Side-chain changes in a minibinder designed against a Hymenobacter protein

The target was an Immunity protein 35 domain-containing protein from Hymenobacter, possibly a single domain of it.

Target sequence: MLTKQEARRVAQTALAVIQEMPGNADLGLVLIGPLATESDLAWVFPFNTSEYVQTGNVGAMAVGVGPILVNRATGVPFVAPPMPLEHLLAQYAASNGEPYNWF

Starting binder sequence: SFLQKKFELPKFYLEAYKDLNGKYGVLIVFKEEPSEKQKEKIKKIVEKEVGNPENYKLFFEGKQVYIMLSPNINEEKHKKLVEALKEFSEQ

Every structure and binding outcome described here was computed, and none was measured.

The first trial put methionine in place of Gln4 and leucine in place of Asp19, and the predicted effect was highly detrimental. In the parent, here the starting design, Gln4 on the first strand had hydrogen-bonded to the backbone of target Val63, while Asp19 on the second strand lay against target Gly64. Both polar side chains became hydrophobic, and the variant could not be placed reliably on the target. Neither change could be blamed individually.

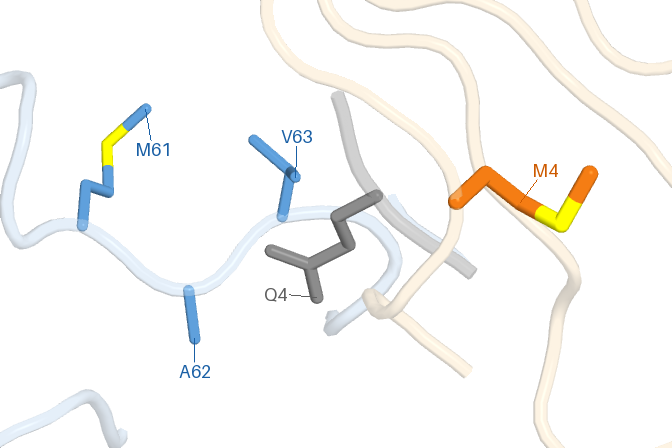
Methionine in place of Gln4 near target Met61, Ala62 and Val63, with the old side chain gray, the new one orange and target residues blue. The close-ups each come from a single predicted structure, whose polar contacts are dashed; the description keeps to bonds found in a majority of the models.

According to the prediction, tyrosine in place of Asp19 made the binder far worse at holding the target. No dependable complex emerged. Because glycine has no side chain, the contact with target Gly64 had brought Asp19 close to the target's main chain, where there may have been too little room for an aromatic ring.

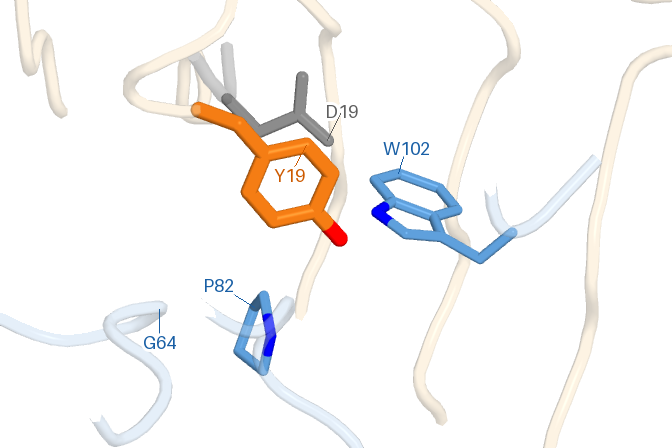
Tyrosine in place of Asp19, with target Gly64, Pro82 and Trp102.

With asparagine in place of Tyr17, computed affinity fell steeply. This second-strand tyrosine had bridged Val63, Gly64 and Pro82, which belong to separate target loops. The variant had no well-defined binding mode, plausibly because a short amide could not cover the surface that the ring had spanned.

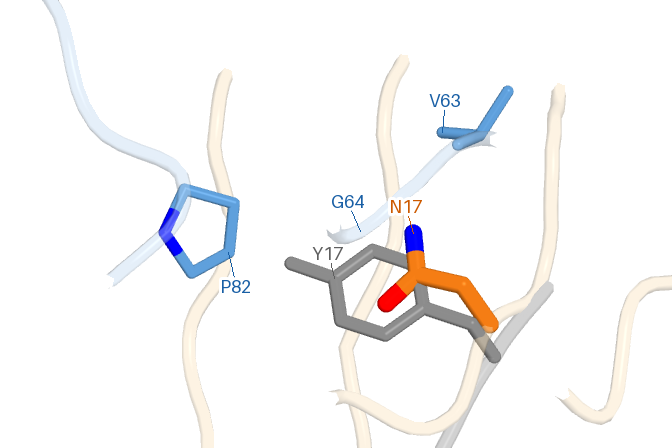
Asparagine in place of Tyr17, with target Val63, Gly64 and Pro82.

When glycine in place of Phe2 and threonine in place of Asp19 were introduced into the parent, predicted binding was greatly weakened. The first change removed a ring that had rested on target Val65, and the second set a branched side chain at the position facing target Gly64. Either could have left the complex as uncertain as it proved to be.

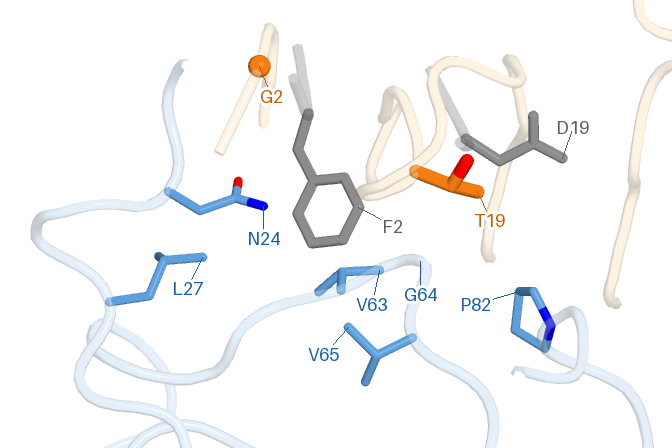
Glycine in place of Phe2 and threonine in place of Asp19, with target residues including Val63, Gly64 and Val65.

The variant with glycine in place of Ser1 was assessed, and the change was predicted to be inconsequential. The terminal serine had only grazed Met21, Pro22 and Gly23 of the target. Glycine formed a main-chain hydrogen bond with target Pro22, but a bond at a presumably mobile chain end may be worth little. Serine was retained.

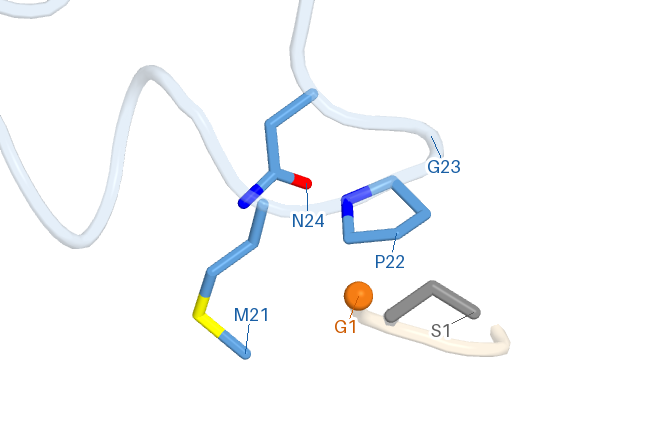
Glycine in place of Ser1, beside the target loop from Met21 to Asn24.

In the model, leucine in place of Phe59 left the binder worse at holding the target. From the fourth strand, the phenylalanine had covered target Met83, Pro84 and His87, whereas leucine no longer reached Pro84. Elsewhere, binder Tyr13 lost target Val58 and Gly59, and binder Leu20 lost target Met21. The broad ring may therefore have helped to seat the whole sheet.

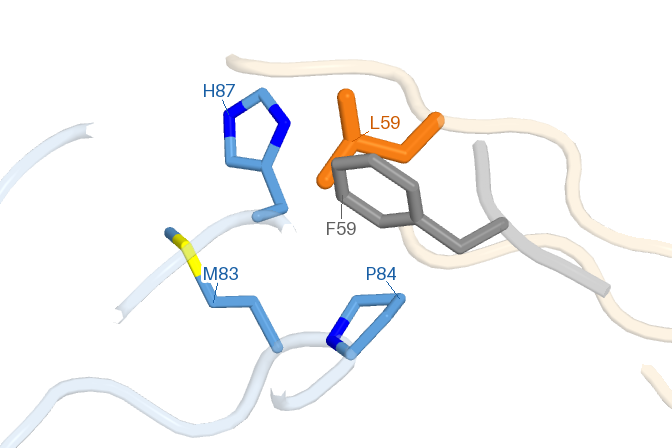
Leucine in place of Phe59, with target Met83, Pro84 and His87.

With aspartate in place of Glu61, expected affinity held steady. Both acids lay against target Pro84 from the fourth strand, so this contact apparently did not need the longer side chain. The parent was kept.

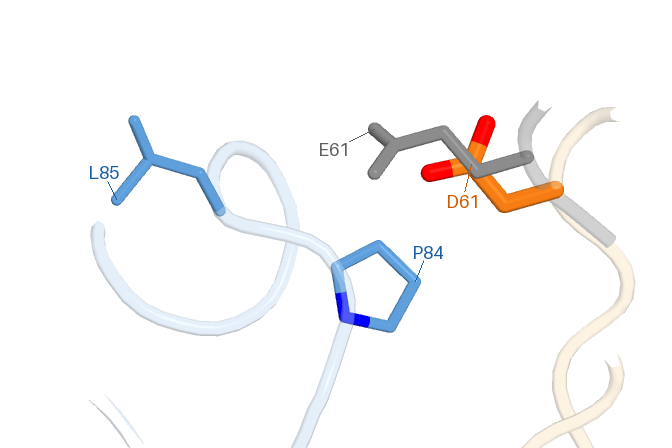
Aspartate in place of Glu61, with target Pro84 and Leu85.

Introducing tryptophan in place of Met68 weakened the modelled binding. The methionine, on the fifth strand, had fitted among target Pro81, Pro82, Met83 and Trp102. Tryptophan exchanged Pro82 for Phe103 and kept the others, while binder Phe2 gained target Gly64 and binder Tyr13 lost target Gly59. These distant shifts suggested that the rigid indole displaced the binder where flexible methionine had adapted to the surface.

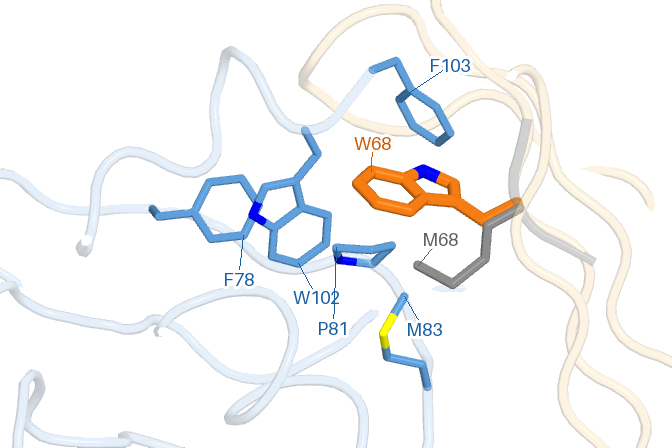
Tryptophan in place of Met68, with the old binder laid onto the new pose and target residues including Pro81, Met83, Trp102 and Phe103.

Leucine in place of Phe2 was evaluated together with methionine in place of Gln4, and the predicted net effect was negligible. Leu2 kept target Val65 and also reached target Asn24, Leu27 and Leu29. Met4 lost the hydrogen bond to target Val63 and made no lasting contact. A gain may have offset a loss, and the pair was not adopted. The tolerance of Met4 here pointed toward Leu19 as the likelier problem in the first trial.

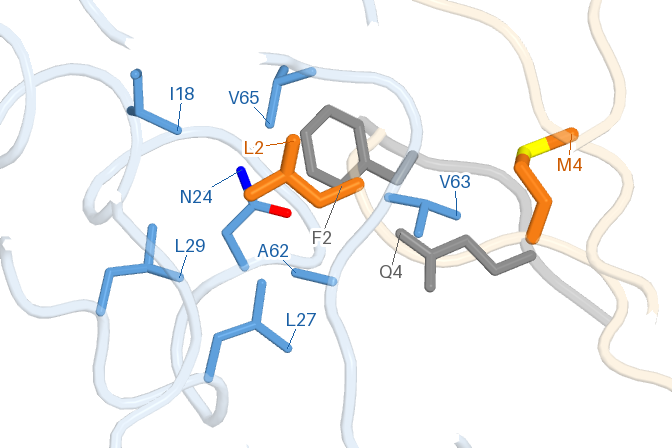
Leucine in place of Phe2 and methionine in place of Gln4, with target residues including Asn24, Leu27, Leu29, Val63 and Val65.

The prediction for glutamine in place of Glu15, combined with proline in place of Lys57, was a far poorer hold on the target. Glu15 had touched target Val63, and Lys57 had lain along target Trp102 and Phe103. The variant's position on the target was unresolved. Proline lacks a backbone amide hydrogen and could have disrupted the fourth strand, although the glutamine was not tested separately.

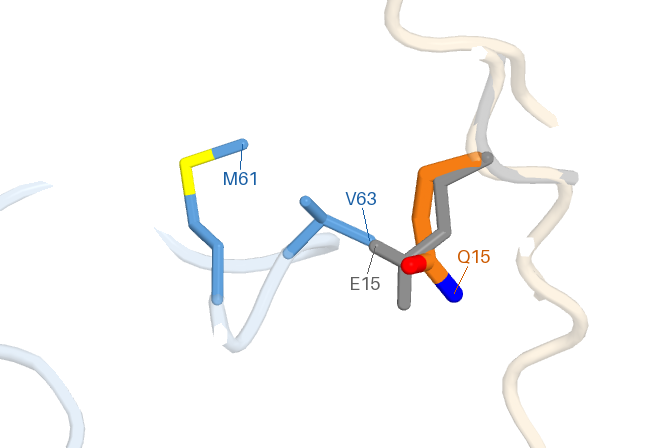
Glutamine in place of Glu15 near target Met61 and Val63, with the variant laid onto the parent's pose.

With arginine in place of Gln64, predicted affinity went up. The glutamine, on the fifth strand, had made no persistent contact with the target, whereas arginine hydrogen-bonded to target Tyr52. Its greater length and hydrogen-donating guanidinium group probably allowed it to reach a previously unused partner. This variant became the parent.

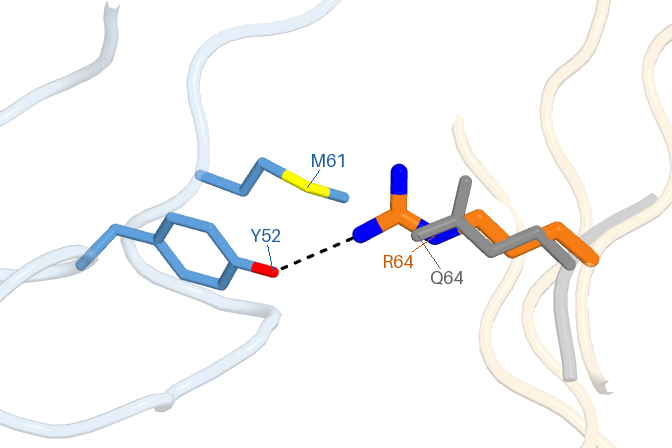
Arginine in place of Gln64, with target Tyr52 and Met61.

When lysine in place of Asp19 and tyrosine in place of Ser70 entered this parent, computed binding was much weaker. Asp19 had adjoined target Gly64, and Ser70, in the loop after the fifth strand, had touched target Phe103. The model found no credible arrangement for the enlarged side chains' variant. The result fitted crowding at position 19, but a contribution from Tyr70 could not be excluded.

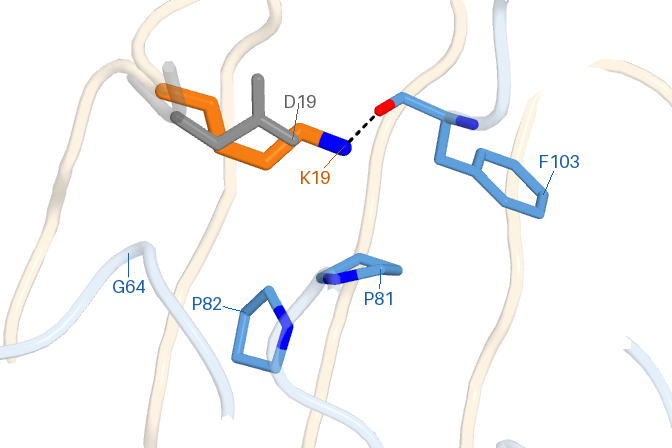
Lysine in place of Asp19, with target Gly64, Pro81, Pro82 and Phe103.

Phenylalanine in place of Tyr17 was tested next and predicted to be detrimental. The ring still met target Val63, Gly64 and Pro82, although binder Met68 lost contact with target Met83. The hydroxyl evidently mattered, but it had no identified hydrogen bond to the target, and the contacts did not fully explain the decline.

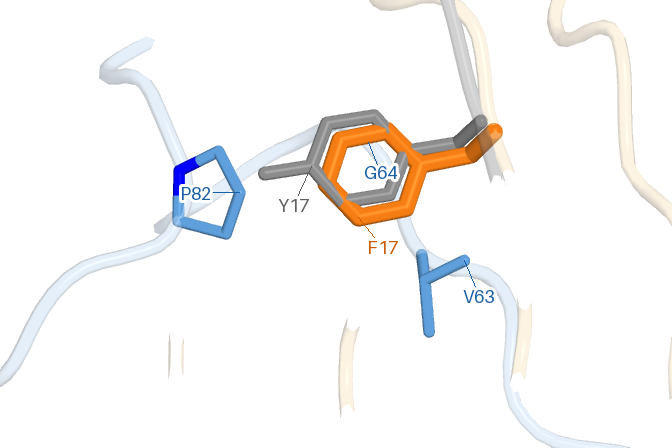
Phenylalanine in place of Tyr17, with target Val63, Gly64 and Pro82.

According to the model, valine in place of Lys57 with tryptophan in place of Met68 made the binder much worse at holding the target. In this parent, Lys57 had touched target Phe103 and hydrogen-bonded to target Gln91, while Met68 met target Pro81 and Met83. No trustworthy complex was obtained. Tryptophan had already been unfavorable alone, and the short, nonpolar valine may have compounded the damage.

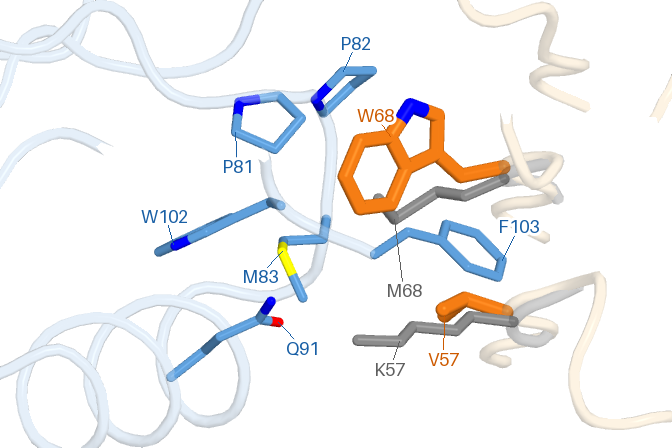
Tryptophan in place of Met68 and valine in place of Lys57, with the variant laid onto the parent's pose and target residues including Pro81, Met83, Gln91 and Phe103.

With phenylalanine in place of Glu15 and arginine in place of Ser70, computed affinity rose sharply. Glu15 had touched only target Val63, whereas the ring extended from the second strand across target Val58, Met61 and Val63. Arg70 kept the contact with target Phe103, which binder Met68 now also reached. The binder gave up the hydrogen bond from Lys6 to the backbone of target Met61, along with contacts from Tyr13 to target Gly59 and from its own Leu27 to target Met61.

Covering a hydrophobic patch with a ring instead of a carboxylate was a plausible source of the gain, as was laying a guanidinium group against an aromatic residue. Neither change was isolated, and both were carried into the new parent.

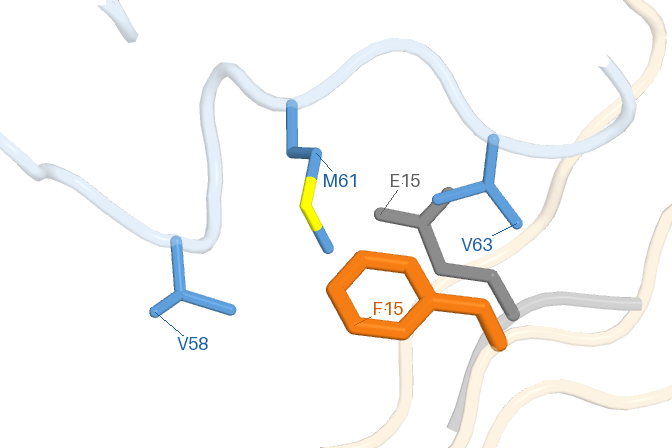
Phenylalanine in place of Glu15, with target Val58, Met61 and Val63.

Introducing proline in place of Gln4 left predicted binding essentially unchanged. Proline still touched target Val63 but lost the glutamine's hydrogen bonds to the backbone of target Met61 and Val63. Binder Phe2 gained a main-chain hydrogen bond with target Val63, and binder Leu3 reached target Leu27, so the amino terminus seemed to compensate. Glutamine was retained.

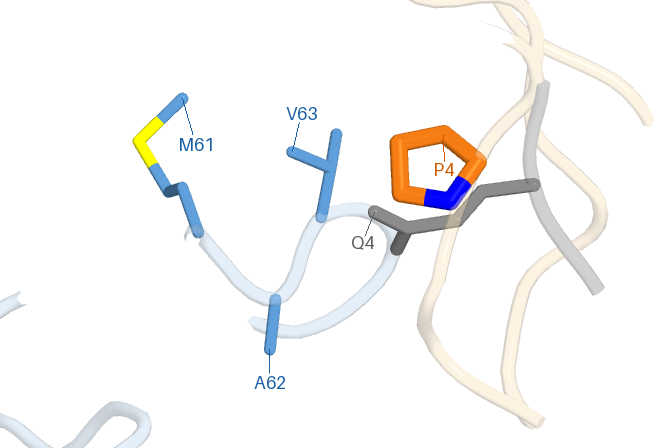
Proline in place of Gln4, with target Met61, Ala62 and Val63.

Asparagine in place of Asp19 was assessed as making no real difference to predicted binding, and was not adopted. The amide only brushed target Gly64, where aspartate had sat closely, and target Phe103. Binder Phe2 gained target Val63, and binder Lys23 gained target Phe103. Asparagine has nearly the shape of aspartate, so its tolerance suggested that a compact, polar side chain mattered more here than negative charge.

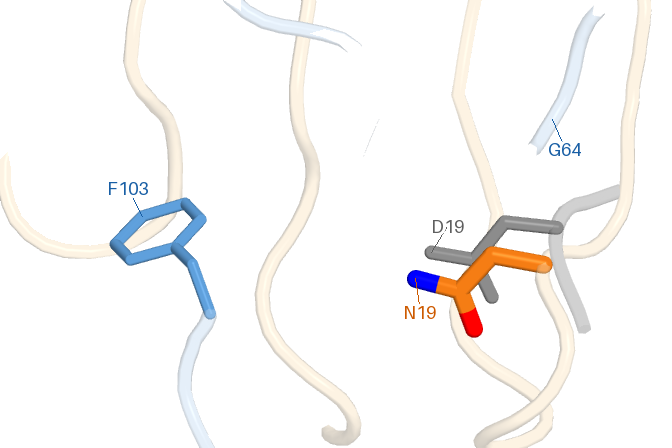
Asparagine in place of Asp19, with target Gly64 and Phe103.

By the prediction, arginine in place of Lys57 made the binder no better or worse at holding the target. Each lay against target Phe103, consistent with either long, basic side chain serving equally well. Lysine was kept.

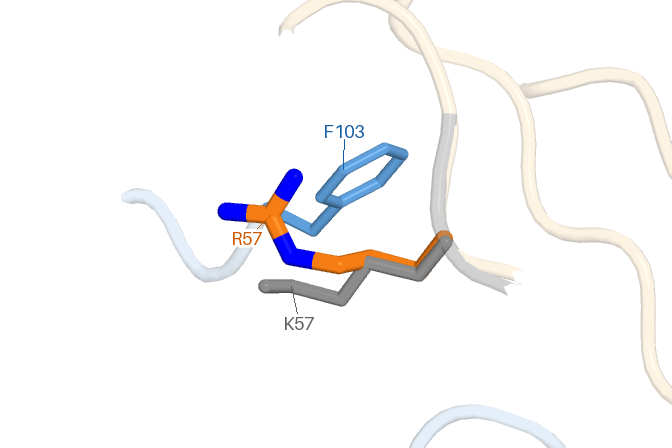
Arginine in place of Lys57, with target Phe103.

The best design overall carried phenylalanine in place of Glu15, arginine in place of Gln64 and arginine in place of Ser70. It was predicted to bind far better than the starting design, with a confidently modelled interface.

Final binder sequence: SFLQKKFELPKFYLFAYKDLNGKYGVLIVFKEEPSEKQKEKIKKIVEKEVGNPENYKLFFEGKRVYIMLRPNINEEKHKKLVEALKEFSEQ

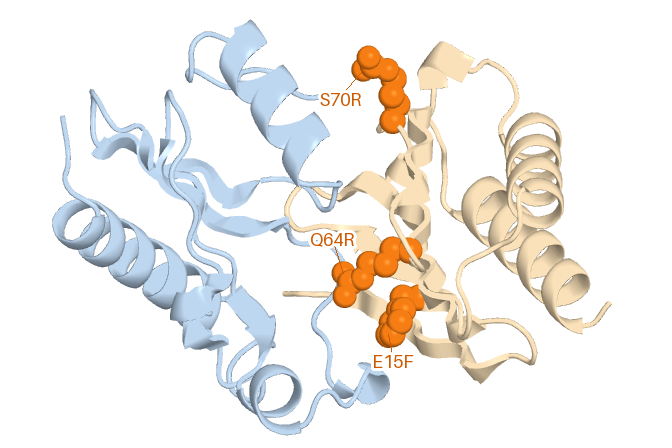
The whole final complex, with the target pale blue, the binder pale orange and the side chains that differ from the start as orange spheres.

Taken together, the predictions favored a binder sheet that laid aromatic side chains over the target's largely hydrophobic surface. Tyrosine at binder position 17, spanning target Val63, Gly64 and Pro82, was preferred to both phenylalanine and asparagine. Phenylalanine at 59 suited target Met83, Pro84 and His87 better than leucine, and flexible methionine at 68 suited target Pro81 and Met83 better than tryptophan. Binder Tyr66 also covered target Pro82 to Pro84 but was never varied. Arginine at 64 was favored for reaching target Tyr52. The largest predicted gain came jointly from phenylalanine at 15, over target Val58, Met61 and Val63, and arginine at 70, against target Phe103.

The predictions also favored aspartate or asparagine at binder position 19, facing target Gly64, and lysine or arginine at 57, beside target Phe103. They argued against tyrosine at 19 and, less certainly because other changes accompanied them, against leucine, threonine or lysine there, proline or valine at 57, and glycine at 2. Positions 1, 4 and 61 accepted the alternatives noted above, but none brought a predicted gain.